Designing a helical minibinder for a histidine phosphotransferase

A histidine, sitting beside a cysteine on a largely nonpolar helical surface, marked the site on the target, the histidine phosphotransferase of Qingshengfaniella alkalisoli. The structures and binding changes described here were predicted by computation, and none was observed experimentally.

Target sequence: MTNPDLTALLGSRICHDLISPIGAIGNGLELMQMSNTVDGPEAALITESLNNASARIRFYRLAFGSASEGQTLSIHEIKDIFGKLNANEKVKTRVSLTTPLARHNAKLVGLMYLCAETALPYGGTIELTQDASCWSVTATGARLTTNQRAWNALRGDTLPDVTPAQIQFVLLPEAVRQFNRKLSLEISDSVLQLSVT

Starting binder sequence: DDDDDDDDDDERERIRERIRRIRRLKYELRRAGEPLHEMFRIAEEMFKAEDPEDWKESGKKFWEILDKLLPIIEKIKELLEELMRGRR

The predicted pose of the binder on its target:
């Protein structure tokens, strides 16, 4: 049974993340109609915002939704989702996965991605890799931010007063336990790696 | 002489069709507004709820509404692509 506070926090997270790209689409359409043109920079911005919104919705289903046994995601689907999440942001995503991803592993990778993203408030790169039965999310940046209580929750500590922005730090350990997996965390000055086996 | 008039009529029809397509895009975006507002309302209700069964039902409803939003966004993408191709 899902913790009721976590469900509400999840809803708040998703709603707030979608306001910006949907608003940008609306503003772009108004400008396009006023100018009666379809080839200006407005069209490119609308296209990018549409791709971002679509990718965010698919990502939320992936990371936060239920994981049914027997489902897989193709590498194309994974690259499509992760490639469009942060198209205009400081964080660049590289998908180095070469085989289809089982639904459970996709959820774990998605949750690890959300945790790793918080370590890069000043930008950087997140790479998704697999080596045998070990799936890794690696964040690289000039200035990592990993000194918060939330990161200790991945090592077993309790995280009181969880915010919508921190929901992944509760959900990831729960999914790791649910799927009978092991989570490892490696942190250095400029590289952070989350891995599940 | 008549070639000039034919060109003007063709350009006017292209402009009119472009306007119709932009209106369809705006209609589809307005269709996204209702489910988005409902998602915000449900999220607030879940935050205030004390009964576990209310939380479960609201959560299922939230996911169902989010699923409705995706096809609307994909339709807007399709219409925008058609509009950009139709400028020929």
């Amino acid at each position: 049974m899902t913790n009721p506070d976590l469900t509400a926090l999840l809803g708040s997270r998703i709603c707030h993340d979608l306001i910006s790209p949907i608003g940008a689409i609306g503003n772009g359409l108004e400008l396009m109609q006023m100018s009666n043109t379809v080839d200006g920079p407005e069209a490119a911005l609308i296209t990018e915002s549409l791709n971002n919104a679509s990718a965010r919705i698919r990502f939320y289903r992936l990371a936060f939704g239920s994981a049914s046994e027997g489902q897989t995601l193709s590498i194309h689907e994974i690259k499509d989702i992760f490639g469009k999440l942060n198209a205009n942001e400081k964080v660049k995503t590289r998908v180095s996965l070469t085989t289809p991803l089982a639904r459970h592993n996709a959820k774990l990778v998605g949750l690890m991605y959300l945790c790793a993203e918080t370590a890069l408030p000043y930008g950087g790169t997140i790479e998704l890799t697999q080596d045998a039965s070990c799936w890794s999310v690696t964040a690289t940046g000039a200035r990592l931010t990993t000194n918060q209580r939330a990161w200790n929750a991945l090592r077993g500590d309790t995280l009181p007063d969880v915010t919508p922005a921190q929901i992944q730090f509760v959900l990831l350990p729960e999914a790791v336990r649910q799927f009978n997996r092991k989570l490892s965390l490696e942190i250095s000055d400029s590289v952070l790696q989350l891995s599940v086996t | 002489d008549d070639d000039d008039d034919d060109d003007d009529d063709d350009e006017r029809e292209r402009i009119r069709e472009r306007i119709r397509r932009i209106r369809r895009l705006k209609y589809e975006l307005r269709r996204a507004g209702e489910p988005l507002h409902e998602m915000f309302r449900i999220a607030e209700e879940m935050f205030k709820a004390e009964d576990p069964e209310d939380w479960k039902e609201s959560g299922k409803k939230f996911w169902e509404i989010l699923d409705k939003l995706l096809p609307i966004i994909e339709k807007i993408k399709e219409l925008l692509e058609e509009l950009m191709r139709g400028r020929r």

The 88-residue binder laid two helices across this surface. The first followed the target from Val38 back past Leu29 and Cys15 to Thr7, while the second covered target Ile14, Leu50, Ile57 and Arg61. Each variant was made from, and compared with, the best design so far.

With arginine in place of binder Glu74 and serine in place of Lys77, the modelled interaction got much weaker. The original residues had hydrogen-bonded to target Ser54 and Asn51, respectively. Losing those bonds may have mattered, but the variant could not be placed reliably on the target.

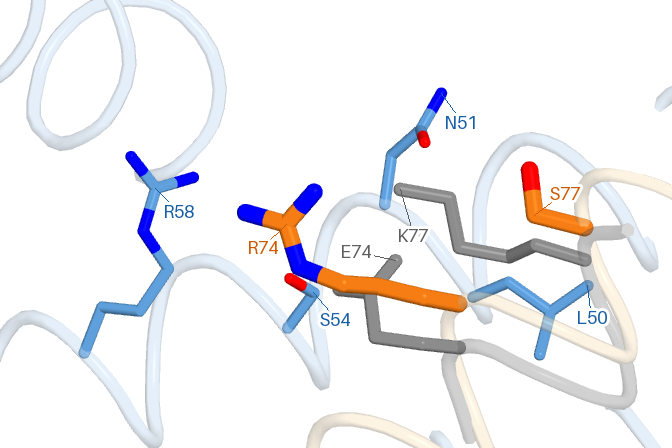
Arginine at 74 and serine at 77 near target Leu50, Asn51 and Ser54, with old side chains gray, new ones orange and target residues blue. Each close-up shows one of several predicted models, with close polar atoms joined by dashes; the description keeps to bonds found in a majority of the models.

Serine in place of binder Leu29 was predicted to boost binding and was kept. Leucine had rested against target Ile25 and Leu29, which serine only grazed. Binder Leu36 now reached target Leu18 and Ile19, suggesting that a smaller side chain let the helix settle better.

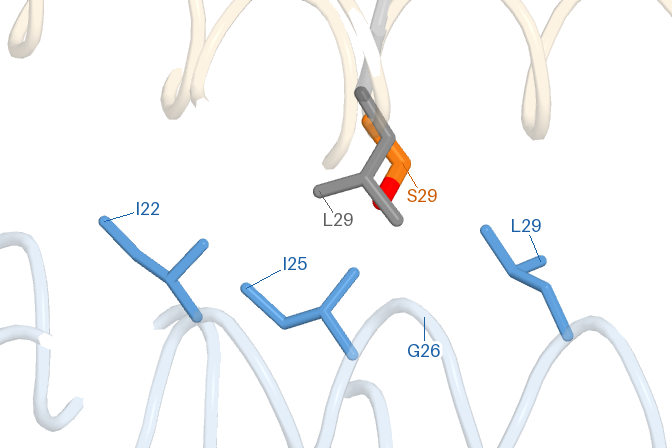
Serine in place of binder Leu29, near target Ile25, Gly26 and Leu29.

The calculation favored leucine in place of binder Met84, and it was carried forward. Methionine had touched target Val38 and Ala43, whereas leucine met only Ala43, so the contacts did not explain the gain.

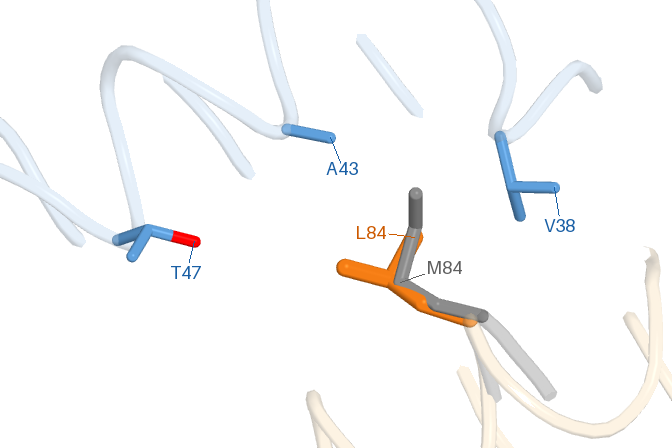
Leucine in place of Met84, near target Val38, Ala43 and Thr47.

Glutamate in place of binder Leu69, alanine in place of Leu70, isoleucine in place of Leu80 and valine in place of Leu83 were strongly disfavored by the calculation. The leucines had lined target Ile57, Ser54, Ile46, Thr47 and Val38. No dependable complex emerged, perhaps because this nonpolar strip both lost bulk and gained a charge.

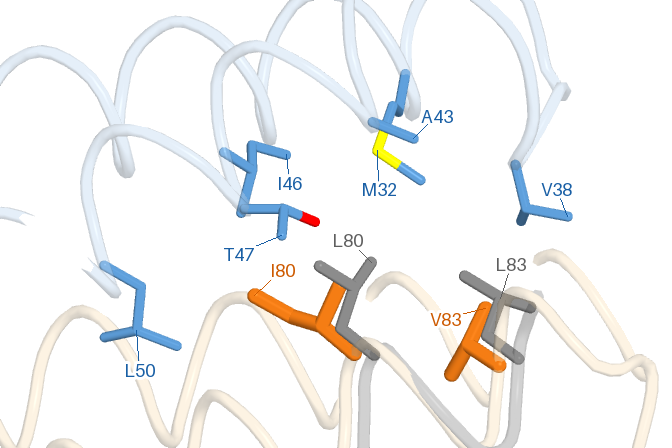
Isoleucine at 80 and valine at 83, near target Val38, Ile46 and Thr47.

With valine in place of binder Ala43 and glutamine in place of Lys77, the modelled interface improved, and both were kept. Valine extended the contact with target Gly11 to Ser12. Glutamine still lay against target Leu50 and hydrogen-bonded to Asn51, without lysine's positive charge near target Lys84. Either could have helped, although binder Glu74 lost its bond to target Ser54.

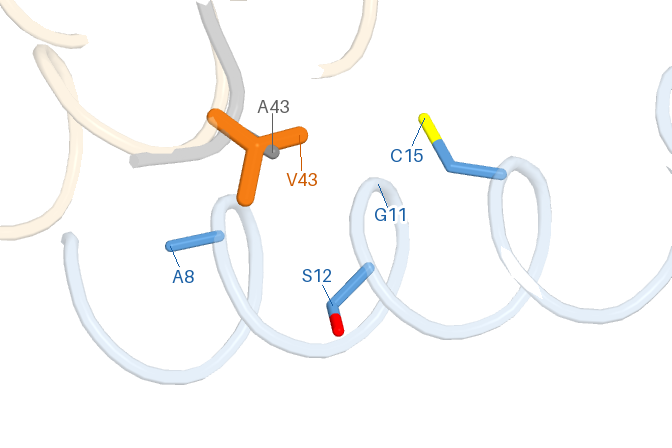
Valine in place of binder Ala43, near target Gly11 and Ser12.

Phenylalanine in place of binder Arg23, with glutamate in place of Gln77, was predicted to diminish binding sharply. Arginine had brushed target Gln33, while phenylalanine found no lasting partner. Glutamate stayed against target Leu50 but lost the hydrogen bond to Asn51, plausibly part of the cost.

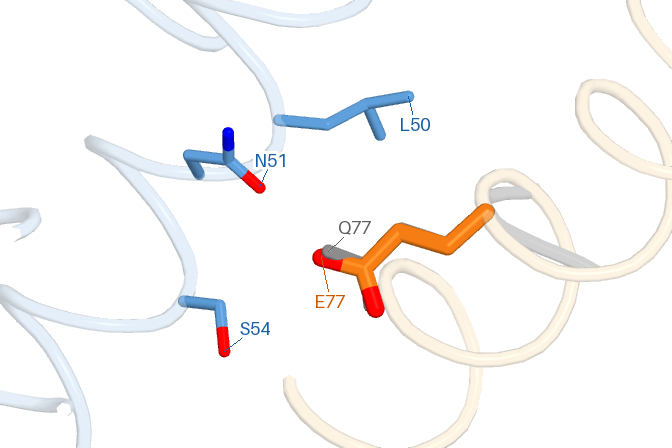
Glutamate in place of Gln77, near target Leu50 and Asn51.

Methionine in place of binder Leu25 and proline in place of Ile76 made the modelled interaction far weaker. The binder shifted: position 25 moved from target Leu29 to Gly26, and binder Arg18 let go of target Asn36. Proline still touched target Leu50, but it lacks a backbone hydrogen-bond donor and may have distorted the second helix.

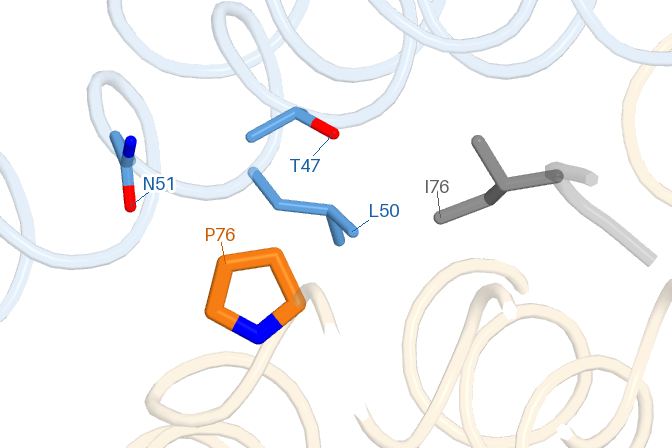
Proline in place of Ile76 near target Thr47 and Leu50, with the old binder laid onto the new pose.

Isoleucine in place of binder Leu25 was disfavored by the calculation. Both side chains met target Leu29, leaving no clear explanation in the contacts. Isoleucine branches closer to the backbone and may have suited the helix less well.

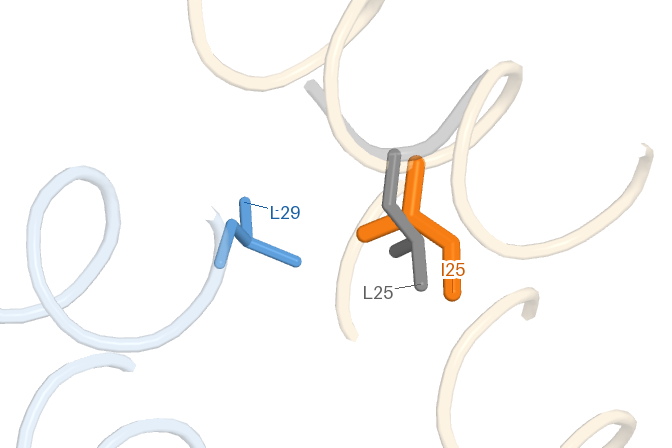
Isoleucine in place of Leu25, beside target Leu29.

Arginine in place of binder Lys26 left predicted binding essentially unchanged, so lysine stayed. Arginine kept the hydrogen bond to target Gln33 and traded the salt bridge with target Glu30 for packing against that residue and Leu29, apparently an even exchange.

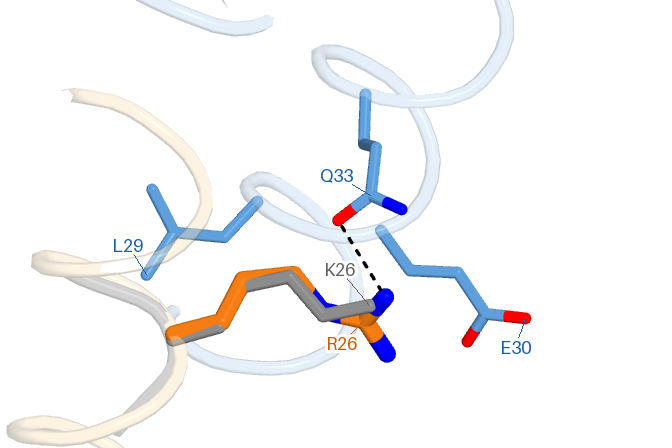
Arginine in place of Lys26, near target Leu29, Glu30 and Gln33.

With arginine in place of binder Leu25, the modelled interface deteriorated greatly. Leucine's contact with target Leu29 vanished, and arginine made no stable replacement. A charged group was probably a poor match for that hydrophobic patch.

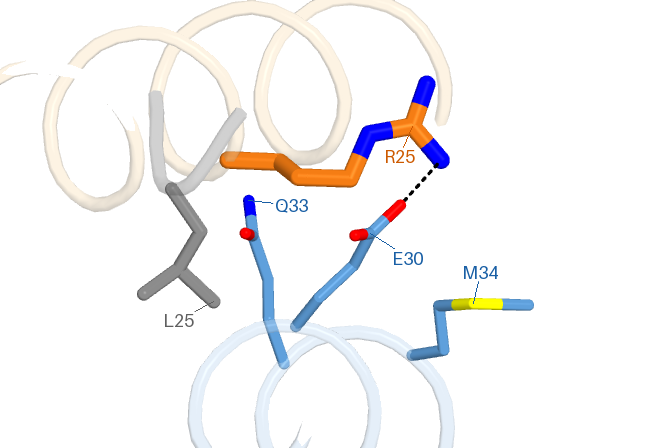
Arginine in place of Leu25 near target Glu30, Gln33 and Met34, with the old binder laid onto the new pose.

Asparagine in place of binder Leu66 was predicted to diminish binding severely. Leucine had bridged target Ile14 and Ile57, and without it no reliable arrangement was found. A polar amide between those side chains would probably lack hydrogen-bond partners.

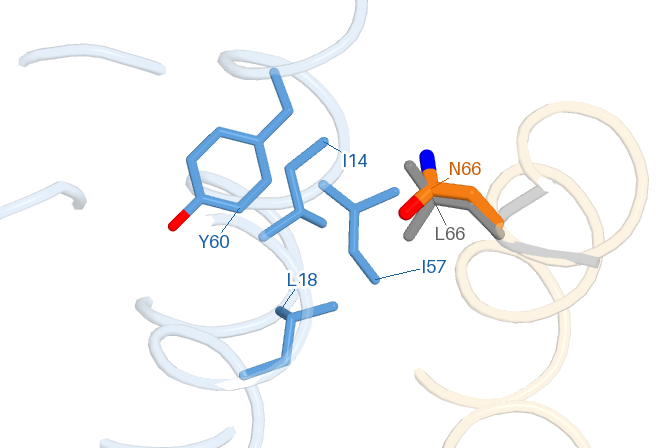
Asparagine in place of Leu66, near target Ile14 and Ile57.

Proline in place of binder Ile22, glutamate in place of Arg23, isoleucine in place of Phe47 and methionine in place of Gln77 made the modelled interaction much weaker. The old residues had contacted target Met32, Gln33, Ala8, Leu9, Leu50 and Asn51. The new placement was uncertain, and although proline may have disrupted the first helix, no single substitution could be blamed.

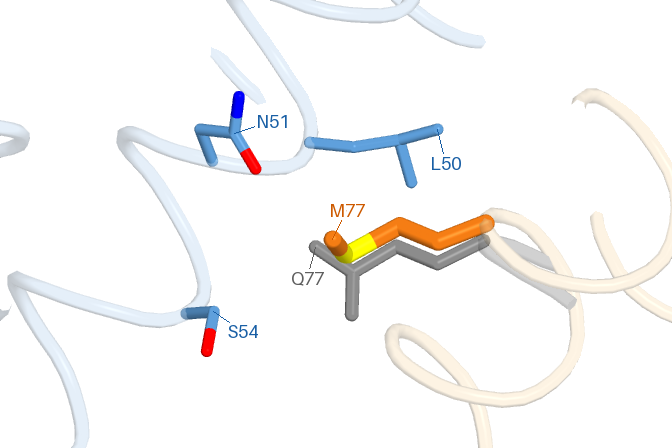
Methionine in place of Gln77, near target Leu50 and Asn51.

Glycine in place of binder Val43, glutamate in place of Leu66, proline in place of Ile73 and isoleucine in place of Leu80 were heavily disfavored by the calculation. There was no trustworthy complex to inspect. Glycine and proline tend to destabilize helices, and glutamate probably suited target Ile14 and Ile57 poorly, as asparagine had seemed to.

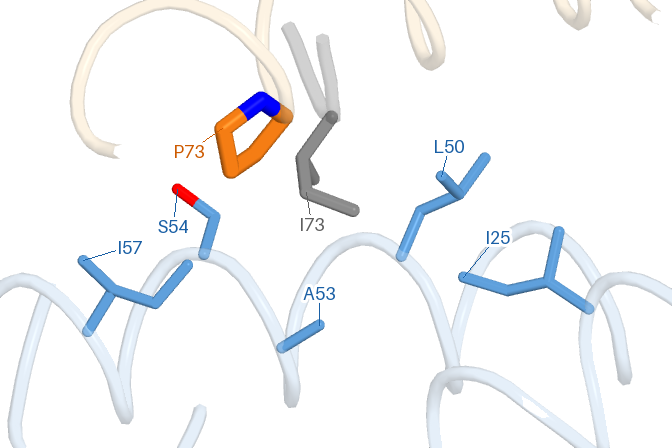
Proline in place of Ile73 near target Leu50 and Ser54, with the variant laid onto the earlier design's pose.

Lysine in place of binder Ile19, leucine in place of Lys26, valine in place of Ile73 and methionine in place of Leu80 made the modelled interaction stronger, and all were kept. Lysine made fuller contact with target Asn36. Leucine gave up polar bonds to lie along target Leu29, Glu30 and Gln33. Valine lost target Leu50, while methionine picked it up, along with target Ala43. Better overall packing may explain the joint gain.

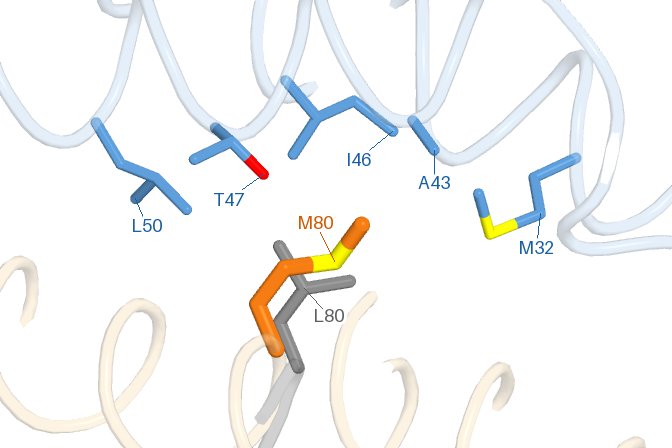
Methionine in place of Leu80, near target Ala43, Ile46 and Leu50.

Threonine in place of binder Pro35 and valine in place of Trp55 were predicted to boost binding and were retained. Valine kept tryptophan's contact with target Pro4 and exchanged target Asn3 for Thr7. Neither residue at 35 steadily touched the target, but neighboring Leu36 gained target Cys15 and Leu18. Removing proline may have relaxed the helix, though the substitutions were not tested separately.

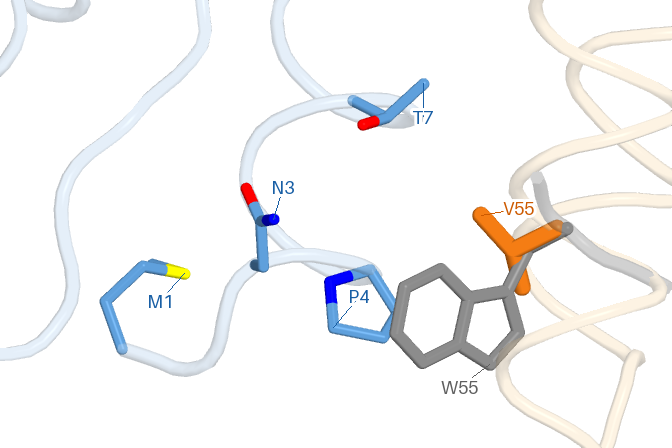
Valine in place of Trp55, near target Asn3, Pro4 and Thr7.

That variant was the best overall, with a confidently modelled interface and far stronger predicted binding than the start.

Final binder sequence: DDDDDDDDDDERERIRERKRRIRRLLYESRRAGETLHEMFRIVEEMFKAEDPEDVKESGKKFWEILDKLLPIVEKIQELMEELLRGRR

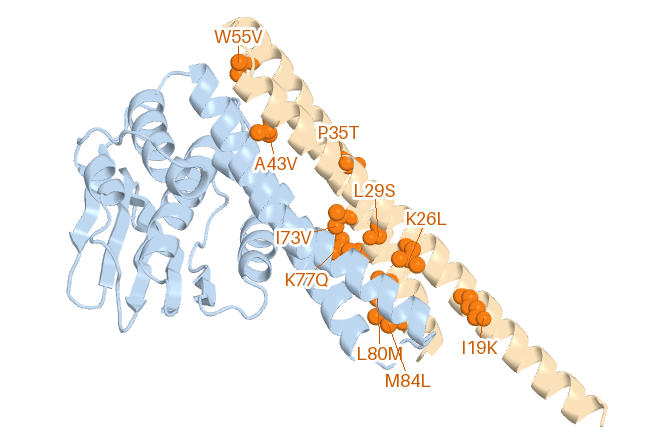
The final complex, with the target pale blue, the binder pale orange and side chains that differ from the start as orange spheres.

The predictions favored two unbroken helices with a mostly hydrophobic face. The clearest evidence was for leucine at binder 25, against target Leu29, and at binder 66, against target Ile14 and Ile57, along with a small serine at binder 29 and leucine at 84. Binder Leu36, Phe40, Phe62 and Trp63 covered the region around target Cys15, His16 and Tyr60, while binder Asp67 and Arg87 formed salt bridges with target Arg61 and Asp39, though none of these was varied.

In combination, the calculation also favored nonpolar side chains at binder 26, 43, 55, 73 and 80, and glutamine at 77 to hydrogen-bond with target Asn51. It disfavored polar or charged replacements for binder Leu25 and Leu66, and every variant that introduced proline into either helix.